Side-chain changes in a minibinder against a Desulfobacteraceae coiled-coil protein

The target is a coiled coil domain-containing protein from a Desulfobacteraceae bacterium.

Target sequence, possibly a single domain: MTEKKDFLEKQKALLKDWNRQIDELKLKAKKAQVDASVKVENYIDDLRERLEEVRLKLEDVRHAADDNWEEVKSGVDNIWSGVKDAFERAKSRFS

Starting binder sequence: SRELLAAERRLRPRFPRFLRYYRAVMARKAAGEDTAEVREEEPSLLARGRRFRRMFAYLRRRLAQ

The predicted pose of the binder on its target:
């Protein structure tokens, strides 16, 4: 298995795991009866949009030359950093 | 263009409410209407809009090849 193929398989697993965490966060917000002024659906939609950007960027990885995919990999990692930050921000607003 | 339409077809079914809203806000701005309240939305509407522009650019590049 090439490093690129291993990376892509890991990303597929991360996407599944983050989708599950986002679903759980939405359910927790509904049970917590978060203040109506907090637009829960917008926070959840923002997270799903970020995951879609990962999916689209992974196509760049798939099409990149094996010796030139590290820069594209770095771009994917940057998007993941934003997912983590946005998730924590949403959790903070929902409490 | 055909690339833009294809890119929109990929993304619109997943985010129909946001794309409709964003287009409406941009139309209001183009008409000279005050949209200052929108700038304070969280998550940021402008940041989400920039993300969609990046996603459209990704798709457009791939479709042009």
């Amino acid at each position: 298995m090439t490093e690129k193929k291993d990376f892509l398989e890991k990303q597929k697993a991360l996407l599944k795991d983050w989708n599950r965490q986002i679903d759980e966060l939405k359910l927790k917000a509904k049970k917590a009866q978060v203040d109506a002024s907090v637009k829960v659906e917008n926070y959840i939609d923002d997270l799903r949009e970020r995951l879609e950007e990962v999916r689209l960027k992974l196509e760049d990885v798939r099409h990149a030359a094996d010796d030139n995919w590290e820069e594209v990999k770095s771009g994917v990692d940057n998007i993941w950093s934003g997912v983590k930050d946005a998730f924590e921000r949403a959790k903070s607003r929902f409490s | 263009s055909r690339e833009l339409l294809a890119a929109e077809r990929r993304l619109r079914p997943r985010f129909p409410r946001f794309l409709r809203y964003y287009r409406a806000v941009m139309a209001r701005k183009a008409a000279g209407e005050d949209t200052a309240e929108v700038r304070e939305e969280e998550p940021s509407l402008l940041a989400r809009g920039r993300r969609f522009r990046r996603m459209f650019a990704y798709l457009r590049r791939r479709l042009a090849q």

All structures and effects on binding are computed estimates, untested by experiment.

Mutant E42D+Y58F has much lower predicted affinity than the starting binder, which remains the working design. Binder E42 lies against target Y43 and forms a salt bridge with R93, whereas the shorter aspartate only grazes target N42. Without its hydroxyl, binder residue 58 keeps target L56 but loses a hydrogen bond to E53. Either lost polar link could account for the decline.

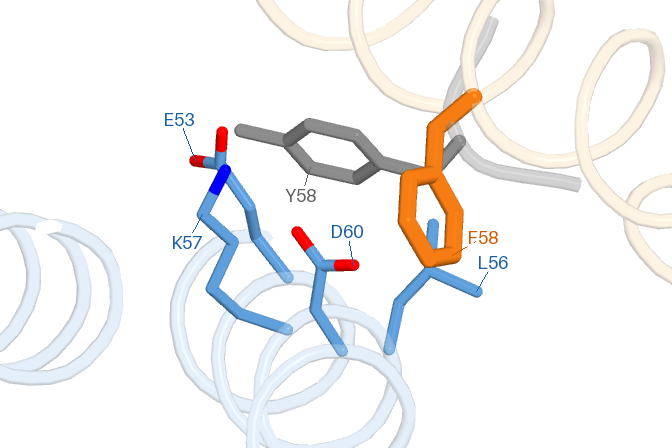
Y58F near target E53, L56, K57 and D60, with the old side chain gray, the new one orange and target residues blue. Throughout, dashed lines are the polar contacts of just the one model drawn; some don't hold up in repeat predictions, and the text doesn't count them.

Carrying L11G+M55I, the binder is predicted to be far weaker, and the pair is discarded. Binder M55 rests on target E52, E53 and L56, and binder L11 brushes the same patch. The mutant cannot be placed reliably, perhaps because glycine destabilizes the first helix or branched isoleucine fits less well than flexible methionine.

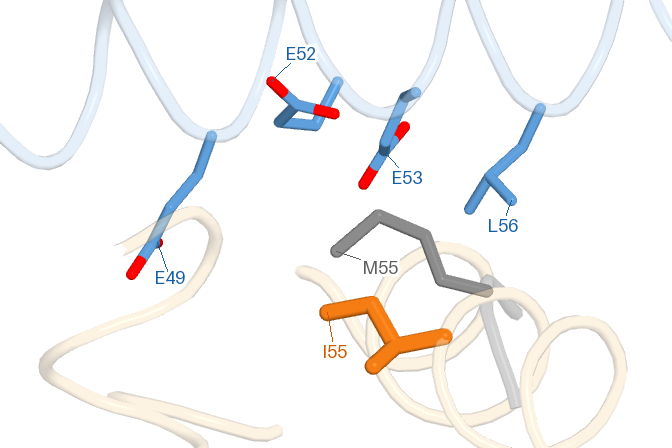
M55I beside target E49, E52, E53 and L56.

Per the model, binding after R17N+L59F moves neither up nor down appreciably, so the working design stands. Asparagine gives up the salt bridge from binder R17 to target D45, while phenylalanine contacts target L56 as leucine does. The binder shifts, and its R10 replaces R14 as the partner of target E52.

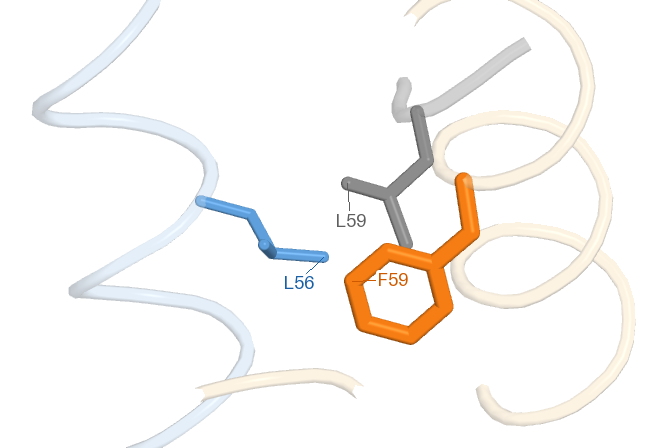
L59F beside target L56.

For R51Q+M55Y, the computed result is a large loss of binding, and neither change is kept. Binder R51 forms salt bridges with target D46, E49 and E53, next to the patch under binder M55. No dependable binding arrangement emerges for the mutant. Lost positive charge or the bulk of tyrosine could be responsible.

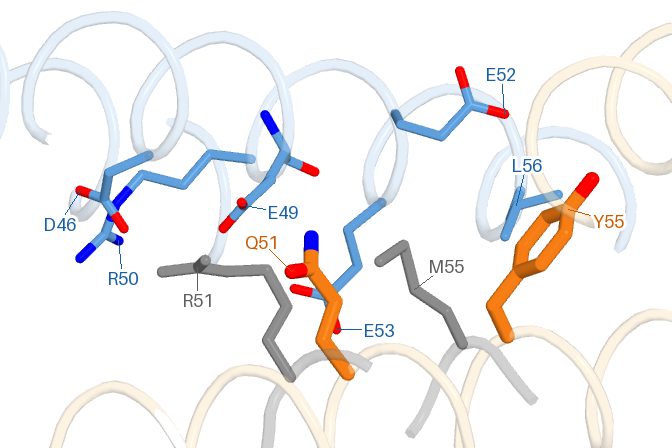
R51Q+M55Y laid onto the earlier pose, with target D46, E49, R50, E52, E53 and L56.

With R48H+Y58F, the binder appears in the model to bind far less tightly and is set aside. Mostly neutral histidine is a poor substitute in the salt bridge from binder R48 to target E49, and phenylalanine cannot hydrogen-bond to target E53. The mutant's placement is uncertain, so these explanations rest on the old contacts alone.

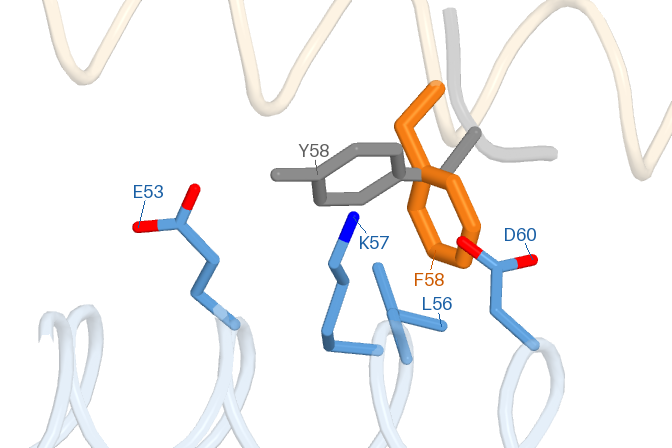
Y58F laid onto the earlier pose, with target E53, L56, K57 and D60.

When F18K+E42M is tried, modeled binding drops sharply, and the working design stays. Binder K18 gains a salt bridge to target E49, which phenylalanine only skims, but binder M42 loses the glutamate's contacts with target Y43 and R93. The binder also shifts, separating its R14 from target E52. The new charge pair seemingly cannot make up for these disruptions.

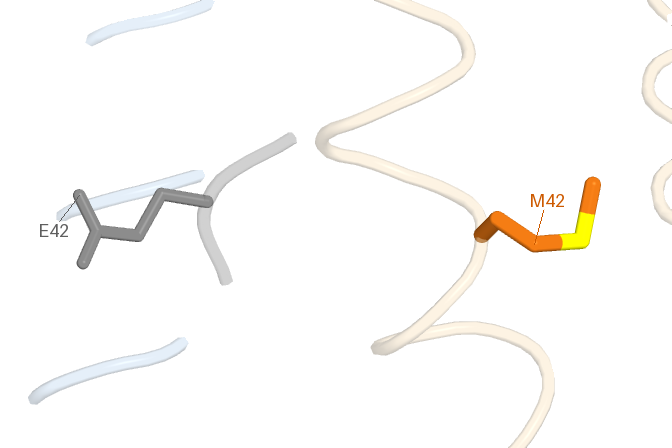
E42M with the old binder laid onto the new pose and no target residue near enough to draw.

Mutant P43L+R48N has greatly decreased predicted affinity and is dropped. Binder P43 sits against target N42, Y43 and D46, and binder R48 pairs with target E49. In the shifted complex neither replacement holds a steady contact, and removing a positive charge opposite this acidic surface plausibly contributes.

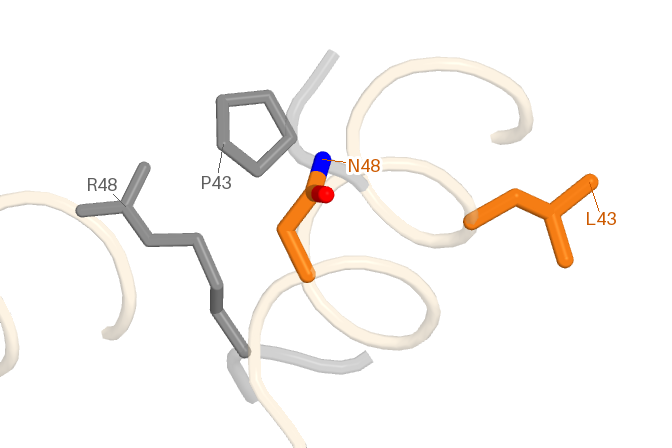
P43L+R48N with the old binder laid onto the new pose and no target residue within drawing range.

Carrying A7V+P43A, the binder is predicted to be stronger and becomes the working design. On the first helix, valine reaches target E52, R55 and L56, where alanine makes no lasting contact. On the second, binder A43 gives up the proline's contacts. The pose shifts, bringing binder L4 to target E59 and binder R10 to target E52 in place of binder R14. Added nonpolar packing or a more regular helix without proline may explain the gain, but the two cannot be separated.

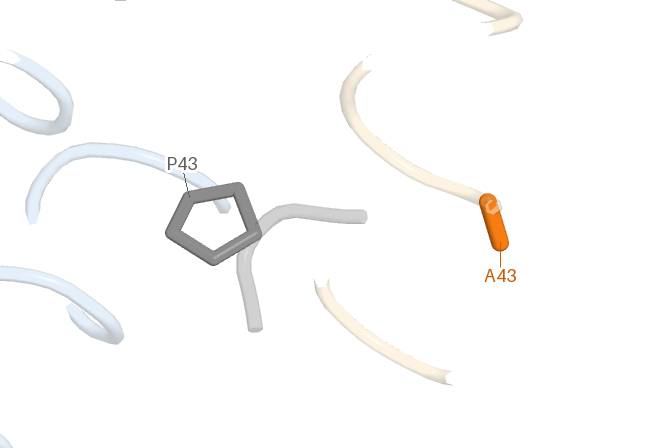
P43A with the old binder laid onto the new pose and no target residue close enough to show.

Per the model, binding after Y21F+Y58E moves downward from the new working design, which is retained. Binder F21 keeps the tyrosine's contacts with target V38 and N42 and adds target E41. Binder Y58 now covers target L56 and hydrogen-bonds to target D60, whereas glutamate puts a negative charge beside that aspartate. Repulsion there is a likely cost.

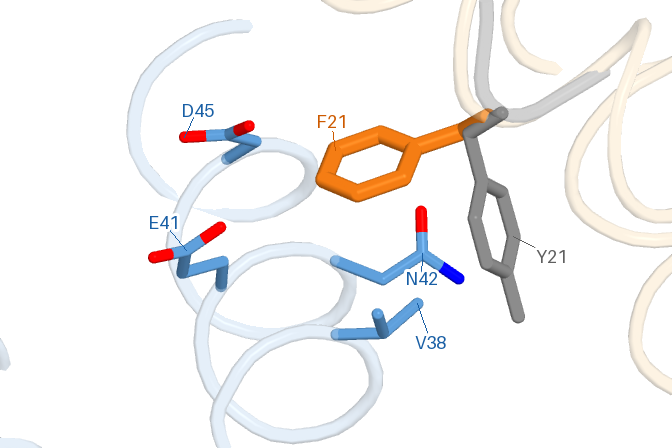
Y21F near target V38, E41, N42 and D45.

For E3T+Y58N, the predicted result is a loss relative to the working design, and the pair is not adopted. Threonine preserves the contact of binder E3 with target E59, but asparagine scarcely reaches target L56 and D60. This suggests that a small polar group cannot replace the reach and ring of binder Y58.

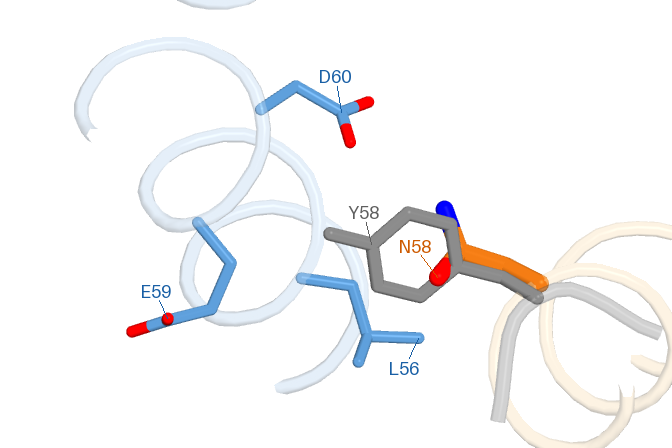
Y58N near target L56, E59 and D60.

With L4Q+E37L, the binder is expected to bind less tightly, so the working design is unchanged. Glutamine still meets target E59, but leucine forfeits the salt bridge from binder E37 to target K39. Links from binder R51 to target E49 and from binder R62 to target H63 also disappear, so the cost may be spread across the interface.

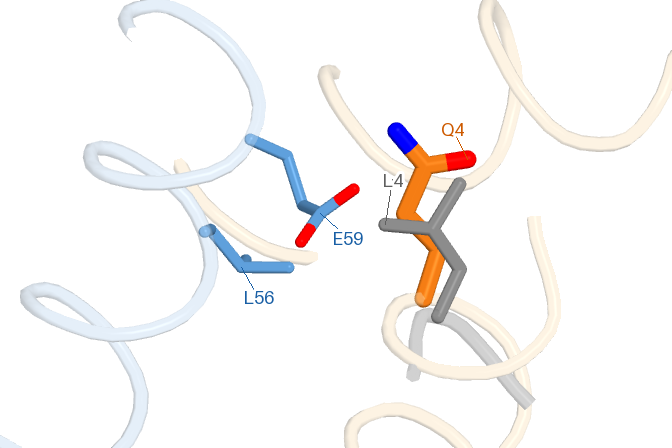
L4Q beside target L56 and E59.

When E40P+M55I is tried, modeled binding falls steeply, and the mutant is discarded. Binder E40 only brushes target R93, while binder M55 still covers target E52, E53 and L56. As with the earlier mutant containing M55I, no reliable complex emerges. That points toward the isoleucine, although proline could also disrupt the second helix.

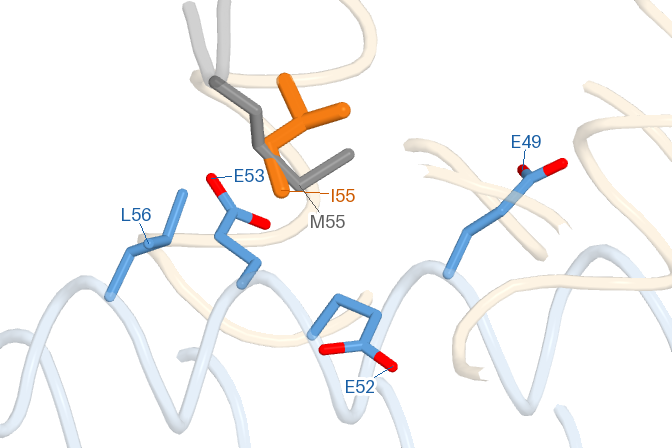
M55I laid onto the earlier pose, with target E49, E52, E53 and L56.

Mutant E40S+R51L has decreased predicted affinity and is not carried forward. Serine loses only a marginal contact with target R93. Leucine lies against target E49, R50 and E53 but cannot reproduce the salt bridges of binder R51, suggesting that this acidic cluster needs charge as well as packing.

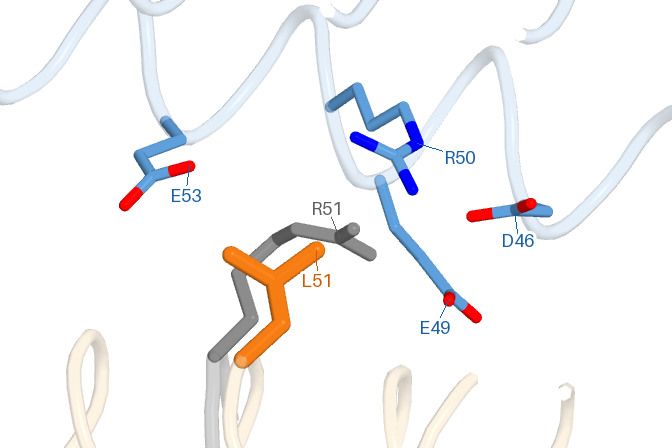
R51L among target D46, E49, R50 and E53.

Carrying R17K+Y21Q, the binder is computed to be stronger and takes over as the working design. Binder R17 pairs only with target D45, whereas lysine bridges target E41 and D45. One helical turn along, glutamine replaces the tyrosine's packing against target V38 and N42 with hydrogen bonds to target N42 and D45. Together these polar links apparently outweigh losses elsewhere, including the salt bridge from binder E37 to target K39.

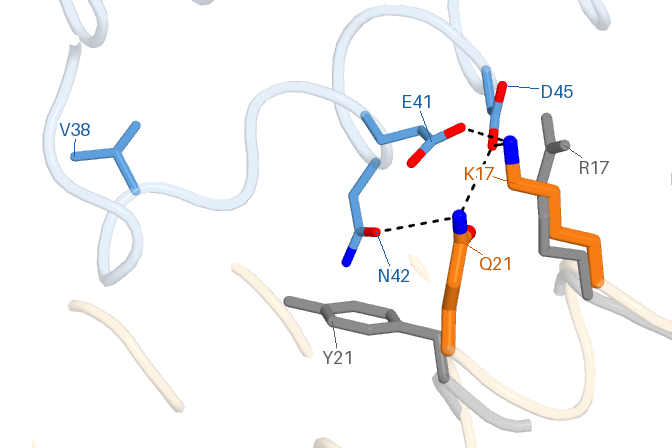
R17K+Y21Q near target V38, E41, N42 and D45.

Per the model, binding after E3V+R10E stays about level, and the working design is kept. Valine maintains the contact of binder E3 with target E59. Glutamate at binder position 10 turns a salt bridge with target E52 into a meeting of like charges, while ending a similar mismatch with target R55. The two effects may cancel.

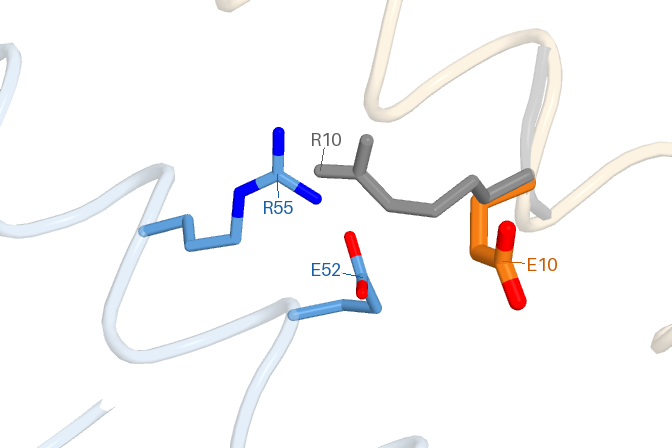
R10E beside target E52 and R55.

For F52V+R62K, the computed result is a loss of binding, and both changes are dropped. Valine still touches target E49, though it offers less surface than phenylalanine. Lysine loses the hydrogen bond from binder R62 to target H63 and only grazes target D60. Reduced size or reach at either position could be responsible.

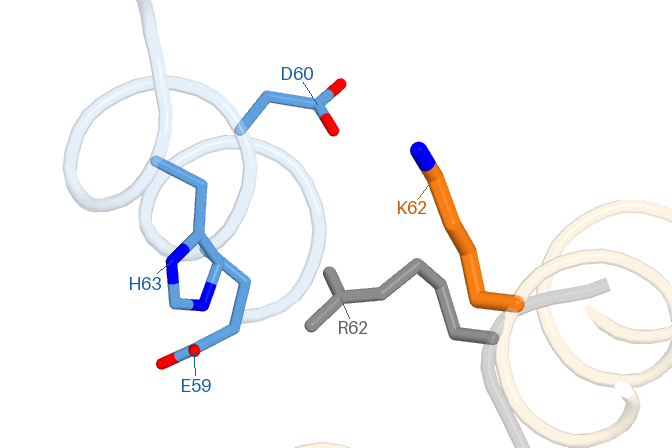
R62K near target E59, D60 and H63.

With Q21L+E41I, the binder is predicted to bind about as tightly, and the working design stands. Leucine trades the hydrogen bonds of binder Q21 for packing against target V38, E41 and N42. Isoleucine settles onto target K39 and N42, which binder E41 hardly reaches, and binder E37 regains its salt bridge to target K39. These gains may balance the lost hydrogen bonds.

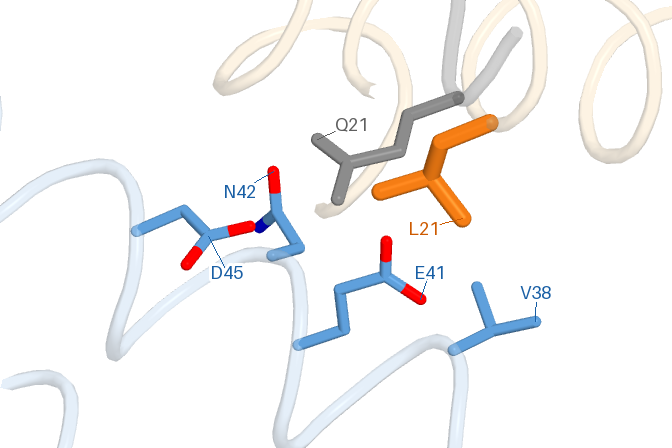
Q21L near target V38, E41, N42 and D45.

The best design overall carries A7V+R17K+Y21Q+P43A and is predicted, with a confidently modeled interface, to bind far better than the starting binder.

Final sequence: SRELLAVERRLRPRFPKFLRQYRAVMARKAAGEDTAEVREEEASLLARGRRFRRMFAYLRRRLAQ

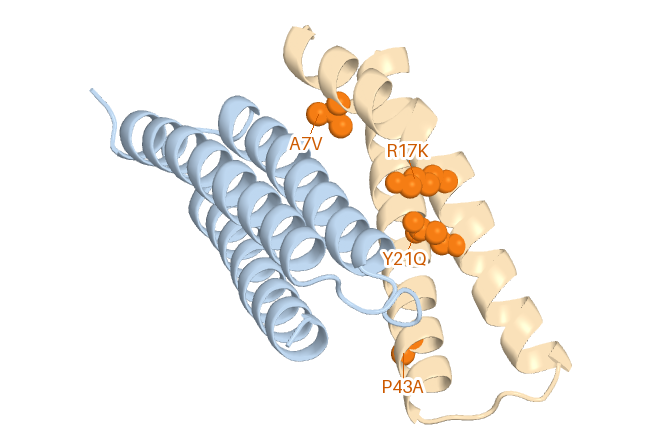
The final complex, with the target pale blue, the binder pale orange and the side chains of A7V+R17K+Y21Q+P43A as orange spheres.

The predictions favor a binder that lines the target's acidic helix with positive side chains. Binder K17 pairs with target E41 and D45, binder R14 with target D45, binder R48 with target E49, binder R51 with target D46 and E53, and binder R54 with target E53. Around target L56 they favor nonpolar packing from binder V7, M55, Y58 and L59, with binder Y58 and R62 hydrogen-bonding to target D60 and H63, respectively. Alanine at binder position 43 and hydrogen-bonding glutamine at 21 belong to the favored combinations, while binder positions 3, 10, 21 and 59 appear to tolerate alternatives.

Because every mutant pairs two changes, individual preferences remain inferences. On the binder, the predictions argue against branched or bulky replacements for M55, neutral residues at 48 or 51, and giving up the ring or hydroxyl of Y58. They also suggest avoiding new glycine or proline residues within the helices.